Scientist: The target is small ribosomal subunit protein bS16 from Campylobacter fetus subsp. fetus: MATVVRLTRMGRNKRPFYRIVVTDSRKRRDSGWIESIGYYNPMVEPEVVKVDADRLAYWKSVGAKLSDRVARITK

The starting antibody Fv is: VH: QVQLVQSGAEVKKPGASVKVSCKAFGYTFTDYSMHWVRQAPGQGLEWVGWIELDLGITRYAQKFQGRVTMTRDTSISTAYMELSRLRSDDTAVYYCARSPAFTLSYMDSWGQGTMVTVSS VL: DIQMTQSPSSVSASVGDRVTIACQASQYIYFQVNWYQQRPGKAPQLLIYKANNLDSGVPSRFSGSGSGTDFTLTINSLQPEDFATYYCQQGSSDLWTFGGGTKLEIK

The predicted pose of the binder on its target:
């Protein structure tokens, strides 16, 4: 399964803010996403992680791979 | 019942600003997000931007970047869109529309629209 | 940005007809297309989300199909209330875009 859950940068601003998205790693970088399931803001203390737990669990159950960063922030 | 009620029609001169409100009823406001969409007379729909209503995170279409500000007041379940430096081609009906989740999703409920007329 | 090309821009049809409206994305968007109906003088309403899911209360004569870049909305057996303008919209990126719309008129 080439489905991955990863971070994508939100907009083109200087401030790193991310969406947590589900994509197909076999598709071109300029492709859209399969699903947006949350967001991650590392620029505040404490960091903000907000994810749809049911959707994350579904994608994990069907074999999607979490990137290292997504795996860490969703523990 | 989910309902979005927008502020009344506005007439503005070029160079002015307008602030449109959108009050939400029938659901937990901060669990969702809000879009703004406009429609010039006789034209199609144009997405203006989006606000996540809990933390106030925003995204604007490039065309409006630097002229639009989206805010909310969670104590009264109200979202706002302010458009500055108005010009005649900003004349349109402005709609608010709710996403069914806090993430980007489809627009399942729409306000009645607010006519903004910009004329000299 | 992902652009949505919608066709035709208008169609004239009779009650009982079958109508198909097309929408093409400039980039691969999986199933992330939504369809809206707008009756004259009214706000738009959600019709179909994520390519083929009917919103609650939408009659079964409406259907959506497609994936990737090519999507269709089909209305089987048109009813008088279906004469409206239809918009596709991509939900696969941070910056949303609409198709240009298709006006469905009574013949």
């Amino acid at each position: 399964m080439a489905t991955v859950v990863r971070l994508t940068r939100m907009g083109r601003n200087k401030r790193p803010f991310y969406r947590i998205v589900v994509t197909d790693s076999r598709k071109r970088r300029d492709s859209g996403w399969i699903e947006s399931i949350g967001y991650y803001n590392p620029m505040v203390e404490p960091e903000v992680v907000k994810v749809d737990a049911d959707r994350l669990a579904y994608w994990k159950s069907v074999g999607a791979k979490l990137s290292d960063r997504v795996a860490r922030i969703t523990k | 019942q989910v309902q979005l009620v927008q502020s009344g029609a506005e007439v503005k001169k070029p160079g002015a600003s307008v602030k449109v409100s959108c009050k939400a009823f029938g659901y937990t406001f901060t669990d969702y997000s809000m879009h703004w969409v406009r429609q010039a007379p006789g034209q199609g729909l144009e997405w203006v931007g989006w606000i996540e209503l809990d933390l106030g995170i925003t995204r604007y279409a490039q065309k409006f970047q630097g002229r639009v500000t989206m805010t909310r007041d969670t104590s009264i379940s109200t979202a706002y869109m302010e458009l500055s430096r108005l010009r005649s081609d900003d004349t349109a009906v402005y709609y608010c529309a709710r996403s069914p989740a806090f993430t980007l999703s489809y627009m399942d409920s729409w306000g009645q629209g607010t006519m903004v007329t910009v004329s000299s | 940005d992902i652009q949505m090309t919608q066709s035709p821009s208008s169609v004239s049809a009779s009650v009982g007809d079958r109508v198909t409206i097309a929408c093409q994305a400039s980039q691969y968007i999986y199933f992330q297309v939504n369809w809206y109906q707008q009756r004259p003088g009214k706000a738009p309403q959600l019709l179909i989300y994520k390519a083929n899911n009917l919103d609650s209360g939408v009659p079964s004569r409406f259907s959506g199909s497609g994936s990737g870049t090519d999507f269709t909305l089909t209305i089987n057996s048109l009813q008088p209330e279906d004469f409206a303008t239809y918009y596709c919209q991509q939900g696969s990126s941070d910056l949303w875009t609409f198709g240009g719309g298709t006006k469905l008129e009574i013949k």

What does the site look like?

Colleague: All structures and binding effects here are computed, not measured. Numbering is sequential along each chain; antibody residues are marked heavy or light, and the rest are the target's.

The heavy chain covers Met10, Phe17 and Tyr39, while the light chain lies along Gly32, Trp33 and Ile34. Heavy Glu52 and heavy Asp54 form salt bridges with Lys50, and light Asp94 forms one with Arg19.

Scientist: Take heavy leucine 55 to valine with light serine 93 to tyrosine. The leucine rests on Tyr39, and the serine grazes Trp33. Which way does binding move?

Colleague: Downward: predicted binding deteriorates, so the start remains the baseline. Light Tyr93 hydrogen-bonds to the Ser31 and Gly32 backbones, and heavy Val55 meets Val48. Reduced packing on Tyr39 and a lost salt bridge to Lys50 may outweigh those gains.

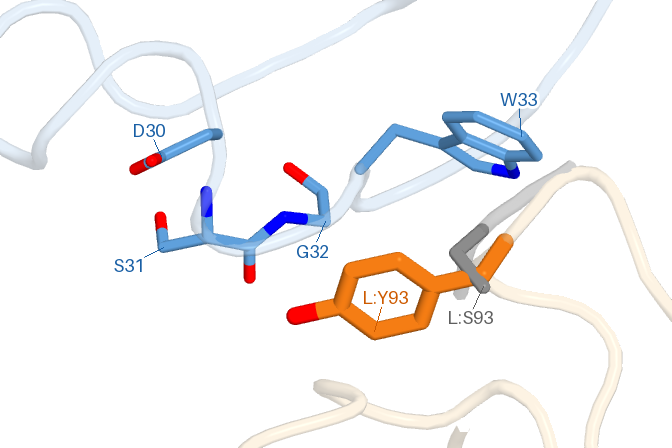
Light serine 93 to tyrosine near Ser31, Gly32 and Trp33, with the old side chain gray, the new one orange and target residues blue. Only one of the repeated predictions is pictured each time, with dashes for its possible hydrogen bonds; the text counts only contacts that most of the models share.

Scientist: Evaluate heavy leucine 104 to glutamine, where the leucine lies against Arg19 and Trp33. Better binder, worse or equivalent?

Colleague: A better binder in the prediction, and the new baseline. Heavy Gln104 hydrogen-bonds to Arg19 and Tyr39. Its amide probably suits their polar groups, which leucine can cover but cannot bond with.

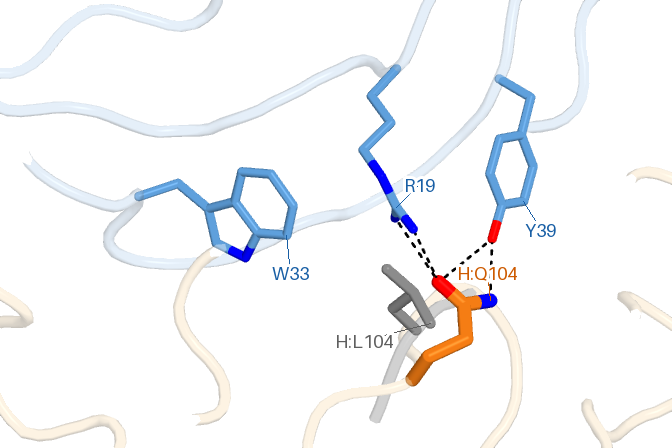
Heavy leucine 104 to glutamine, with Arg19, Trp33 and Tyr39.

Scientist: Now combine heavy phenylalanine 102 to isoleucine, heavy glutamine 104 to phenylalanine and light glycine 91 to serine. Heavy Phe102 contacts Ser36, Ile37 and Lys50 through Asp52, the glutamine has those two bonds, and the glycine brushes Trp33. Does this sacrifice strength?

Colleague: No, predicted strength improves slightly, and all three mutations join the baseline. Heavy Ile102 adds a backbone hydrogen bond with Gly38, heavy Phe104 lies against Arg19 and Trp33, and light Ser91 stays marginal. These contacts may offset the glutamine's lost bonds, but no single mutation can take the credit.

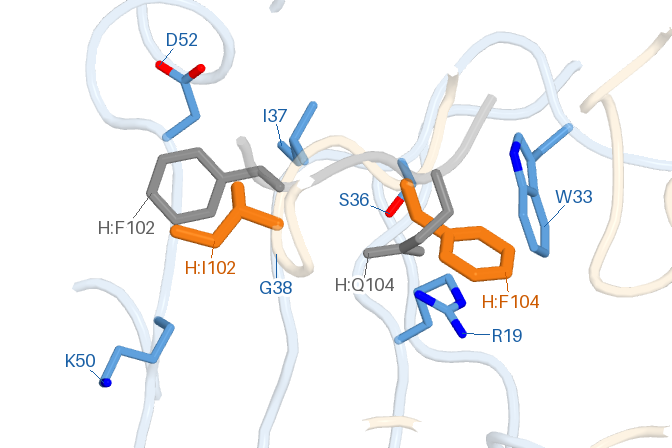
Heavy phenylalanine 102 to isoleucine and glutamine 104 to phenylalanine, with Arg19, Trp33, Ile37 and Gly38.

Scientist: Is heavy threonine 58 to asparagine worth pursuing? The threonine only skims Gly11 and Arg12.

Colleague: No, it is predicted to bind worse. Asparagine skims the same pair, so its own contacts don't explain this, though heavy Asp54 and heavy Leu55 both lose Tyr39.

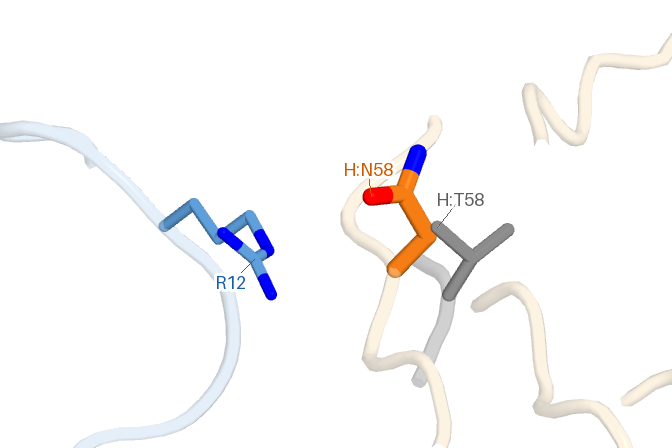
Heavy threonine 58 to asparagine, beside Arg12.

Scientist: Would heavy alanine 101 to methionine make the binder better? The alanine has faint contact with Arg19 and Tyr39.

Colleague: Probably not; it looks slightly worse in the model. Methionine reaches Met10 and Tyr39, but heavy Asp54 and heavy Leu55 again lose Tyr39. The added bulk may displace more than it contributes.

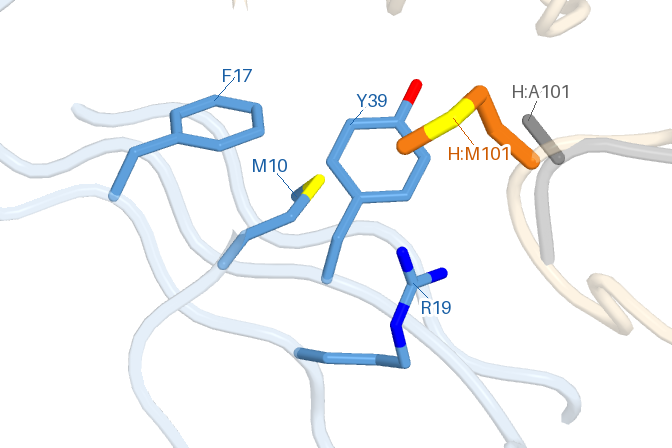
Heavy alanine 101 to methionine, with Met10, Phe17, Arg19 and Tyr39.

Scientist: Consider heavy leucine 55 to phenylalanine, heavy isoleucine 57 to asparagine and light aspartate 94 to glutamate. The leucine touches Met10, Tyr39 and Asn41, the isoleucine Met10 and Phe17, and the aspartate bonds to Arg19 and the Gly11 backbone. Will the target be bound less tightly?

Colleague: No, about as tightly by prediction, and the baseline stays. Heavy Phe55 meets Phe17, Asn41, Val44 and Val48, while heavy Asn57 hydrogen-bonds to Asn13 and the Arg15 backbone. Light Glu94 keeps Gly11 but loses the Arg19 salt bridge, so gains and losses may cancel.

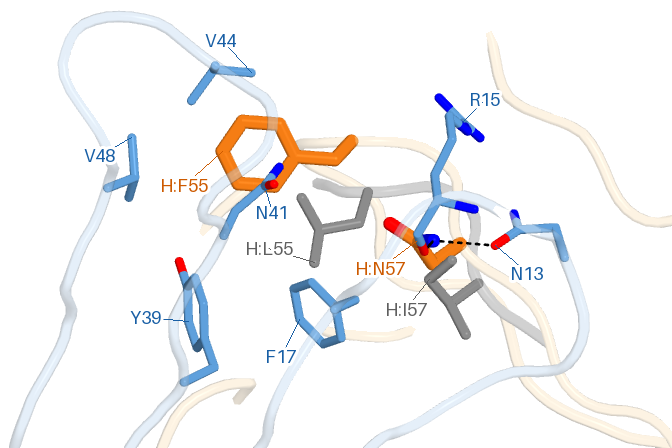
Heavy leucine 55 to phenylalanine and isoleucine 57 to asparagine, with Asn13, Arg15, Phe17 and Val48.

Scientist: What about heavy leucine 55 to methionine, light phenylalanine 31 to lysine and light lysine 50 to tyrosine? The leucine sits as before, light Phe31 has no stable partner, and light Lys50 pairs with Glu35. In which direction does binding change?

Colleague: Neither, to any clear degree in the prediction, so the baseline holds. Methionine keeps the leucine's partners and adds Phe17, while neither new light residue engages the target. The Glu35 salt bridge seems either dispensable or compensated.

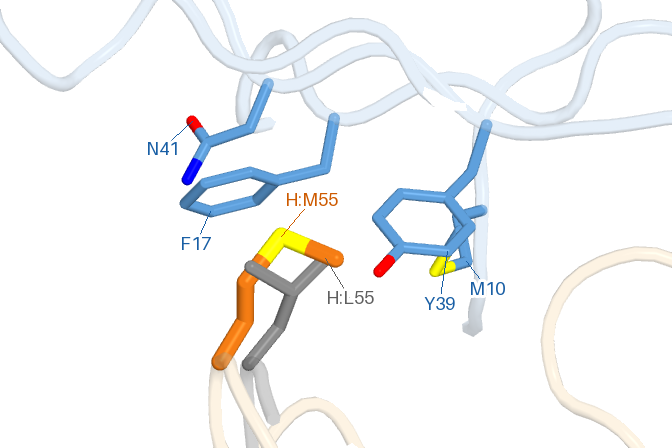
Heavy leucine 55 to methionine, with Met10, Phe17, Tyr39 and Asn41.

Scientist: Evaluate light aspartate 94 to glutamate alone, starting from those bonds to Arg19 and Gly11. Better, worse or equivalent?

Colleague: A worse binder, as modelled. Glutamate rests on Met10 and pairs with Arg12 instead of Arg19. The charge is unchanged, so its extra methylene probably spoils the fit to Arg19, a cost the accompanying heavy mutations may mask in the earlier variant.

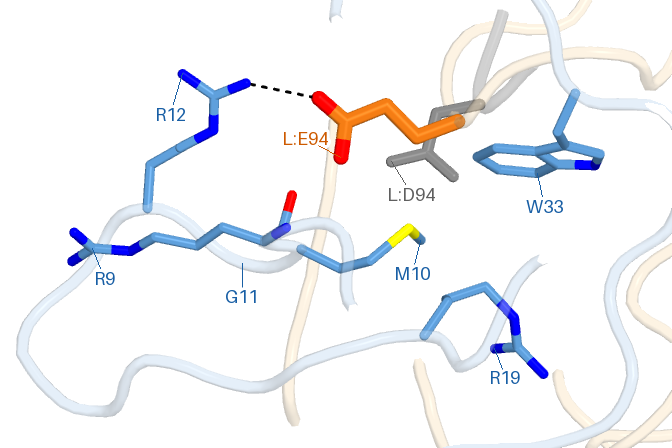
Light aspartate 94 to glutamate, with Met10, Gly11, Arg12 and Arg19.

Scientist: Does light leucine 95 to proline sacrifice strength? The leucine makes no lasting target contact.

Colleague: Yes, a great deal of predicted strength. Proline makes none either, so direct contacts offer no explanation. Its ring restricts the backbone and removes an amide hydrogen, which may distort the loop carrying light Ser92 and light Asp94.

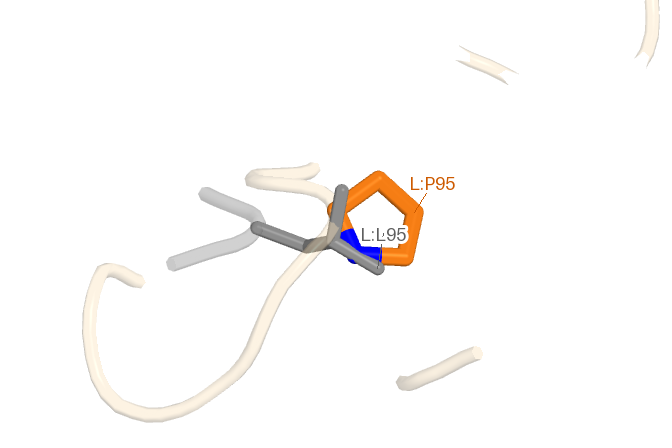
Light leucine 95 to proline, with no target residue near enough to draw.

Scientist: Is heavy isoleucine 102 to arginine with light aspartate 94 to leucine worth pursuing? The isoleucine lies against Ile37, Lys50 and Asp52, and the aspartate holds Arg19 and Gly11.

Colleague: No, this variant is expected to bind worse. Heavy Arg102 keeps the backbone bonds to Ser36 and Gly38 but leaves Ile37. Light Leu94 touches Met10, Arg19 and Trp33 yet cannot form a salt bridge. Removing an acid and adding positive charge near Lys50 may both hurt, though their effects aren't separated.

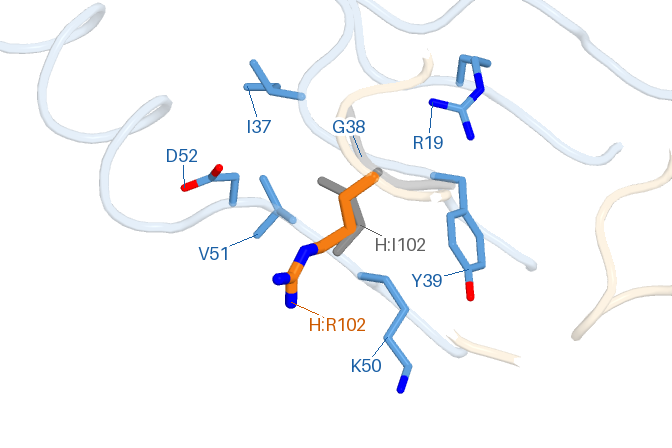
Heavy isoleucine 102 to arginine, with Arg19, Ile37, Gly38 and Lys50.

Scientist: Would heavy threonine 103 to glutamine with light serine 92 to glycine improve the binder? The threonine grazes Ser36 and Asp52, and the serine hydrogen-bonds to the Trp33 backbone.

Colleague: Probably not; the prediction looks worse. Heavy Gln103 gains a hydrogen bond to Asp52, but light Gly92 loses the bonding to Trp33. Glycine lacks the hydroxyl and is more flexible, which could loosen this edge of the interface.

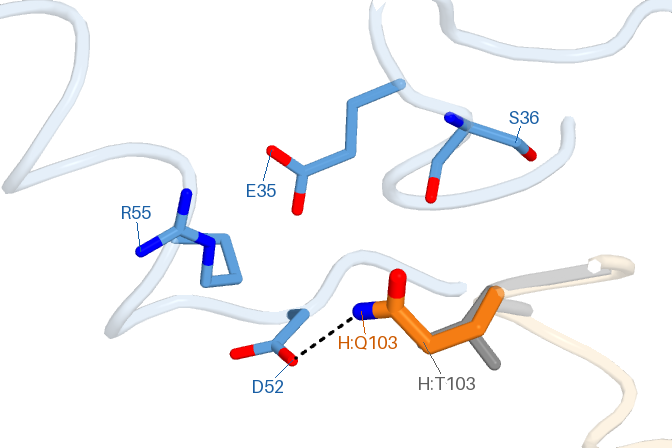
Heavy threonine 103 to glutamine, with Glu35, Ser36, Asp52 and Arg55.

Scientist: Take heavy phenylalanine 104 to glutamate with light phenylalanine 31 to serine. The first ring lies on Arg19 and Trp33, and the second has no regular partner. Will the target be bound less tightly?

Colleague: No, slightly more tightly by prediction, and this becomes the baseline. Heavy Glu104 forms a salt bridge with Arg19 and a hydrogen bond with Tyr39, and heavy Glu52 regains Lys50. Light Ser31 stays unengaged. Charge pairing is the likely reason, although the two mutations aren't tested apart.

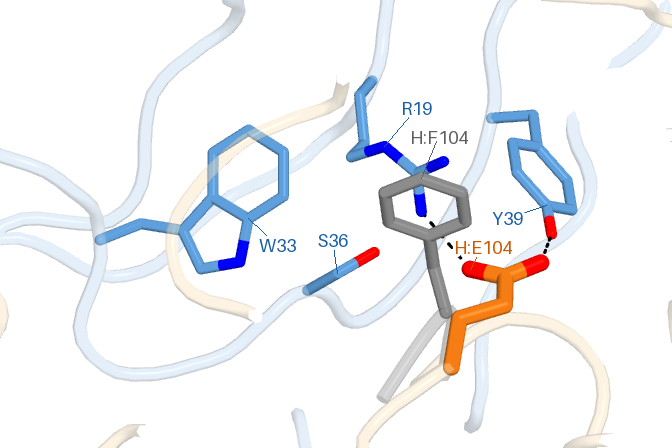
Heavy phenylalanine 104 to glutamate, with Arg19, Trp33, Ser36 and Tyr39.

Scientist: On this baseline, light Asp94 rests on Met10 and Trp33 and still pairs with Arg19. Which way does light aspartate 94 to glutamate move binding here?

Colleague: Sharply downward in the model. Glutamate loses the salt bridge and only brushes Arg9 through Gly11 and Trp33, while heavy Glu52 loses its pairing with Lys50. Apparently heavy Glu104 cannot stand in for the short acid at Arg19.

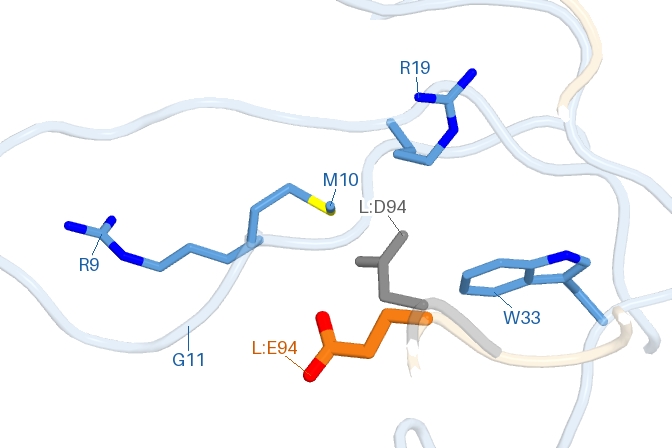
Light aspartate 94 to glutamate, with Arg9, Met10, Arg19 and Trp33.

Scientist: Evaluate heavy glutamate 52 to isoleucine, heavy leucine 55 to phenylalanine and light leucine 95 to valine. The glutamate contacts Tyr39 and Lys50, heavy Leu55 touches Val48, and light Leu95 has no firm contact. Better, worse or equivalent?

Colleague: A worse binder, as computed. Heavy Ile52 meets Phe17, heavy Phe55 spreads over Phe17, Tyr39, Asn41 and Val48, and light Val95 remains unengaged. Lys50 loses its salt bridges to heavy positions 52 and 54, and the extra packing probably cannot repay that.

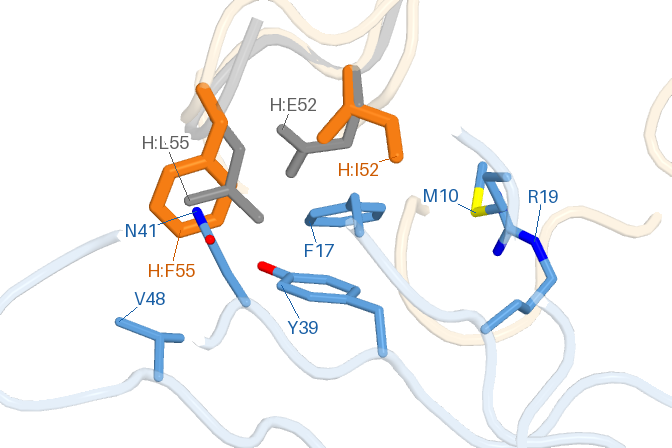
Heavy glutamate 52 to isoleucine and leucine 55 to phenylalanine near Phe17, Tyr39, Asn41 and Val48, with the old binder overlaid on the new pose.

Scientist: Does heavy serine 33 to valine with light tyrosine 28 to threonine sacrifice strength? The serine just reaches Tyr39, while the tyrosine lies against Lys27 and shares a backbone hydrogen bond with Gly32.

Colleague: Yes, predicted strength falls steeply. Heavy Val33 has no stable contact, and light Thr28 only grazes Lys27 and loses Gly32. Threonine may be too short to replace the ring, but the valine could also contribute, since several heavy contacts with Tyr39 and Lys50 disappear.

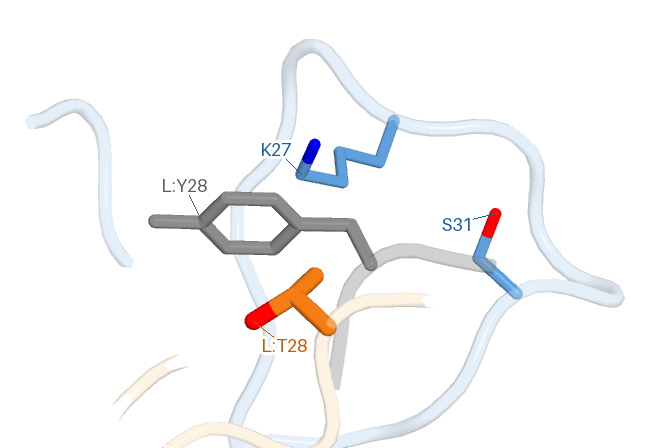
Light tyrosine 28 to threonine, with Lys27 and Ser31.

Scientist: Which design comes out best overall?

Colleague: The baseline carrying heavy Ile102, heavy Glu104, light Ser31 and light Ser91. It is predicted to bind far better than the start, with a confidently modelled interface. Its sequence is: VH: QVQLVQSGAEVKKPGASVKVSCKAFGYTFTDYSMHWVRQAPGQGLEWVGWIELDLGITRYAQKFQGRVTMTRDTSISTAYMELSRLRSDDTAVYYCARSPAITESYMDSWGQGTMVTVSS VL: DIQMTQSPSSVSASVGDRVTIACQASQYIYSQVNWYQQRPGKAPQLLIYKANNLDSGVPSRFSGSGSGTDFTLTINSLQPEDFATYYCQQSSSDLWTFGGGTKLEIK

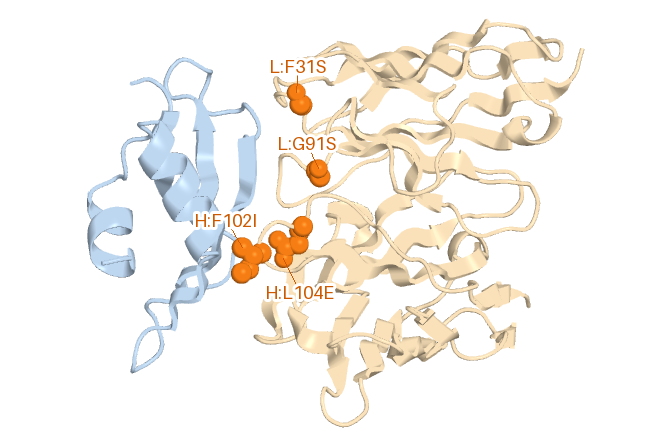
The whole final complex, with the target pale blue, the binder pale orange and side chains that differ from the start as orange spheres.

Scientist: So what does this target want from a binder?

Colleague: The predictions favor well-placed acids facing Arg19 and Lys50. For Arg19, that means aspartate at light 94 and a side chain at heavy 104 that can also bond to Tyr39, such as glutamate or glutamine, although phenylalanine is tolerated in combination. For Lys50, it means heavy Glu52 and heavy Asp54.

Around those charges, they favor hydrophobic packing and backbone hydrogen bonds. Heavy Trp50 and heavy Ile57 cover the Met10, Phe17 and Tyr39 patch, and heavy Ile102 lies along the strand from Ser36 to Tyr39. Light Tyr28, light Tyr30 and light Ser92 hold the stretch around Gly32 and Trp33.

They disfavor lengthening light Asp94, proline at light 95, asparagine at heavy 58 and, mildly, methionine at heavy 101. With less certainty, because the mutations come in groups, they also argue against arginine at heavy 102, hydrophobic replacements for heavy Glu52 or light Asp94, and trimming light Tyr28 or light Ser92.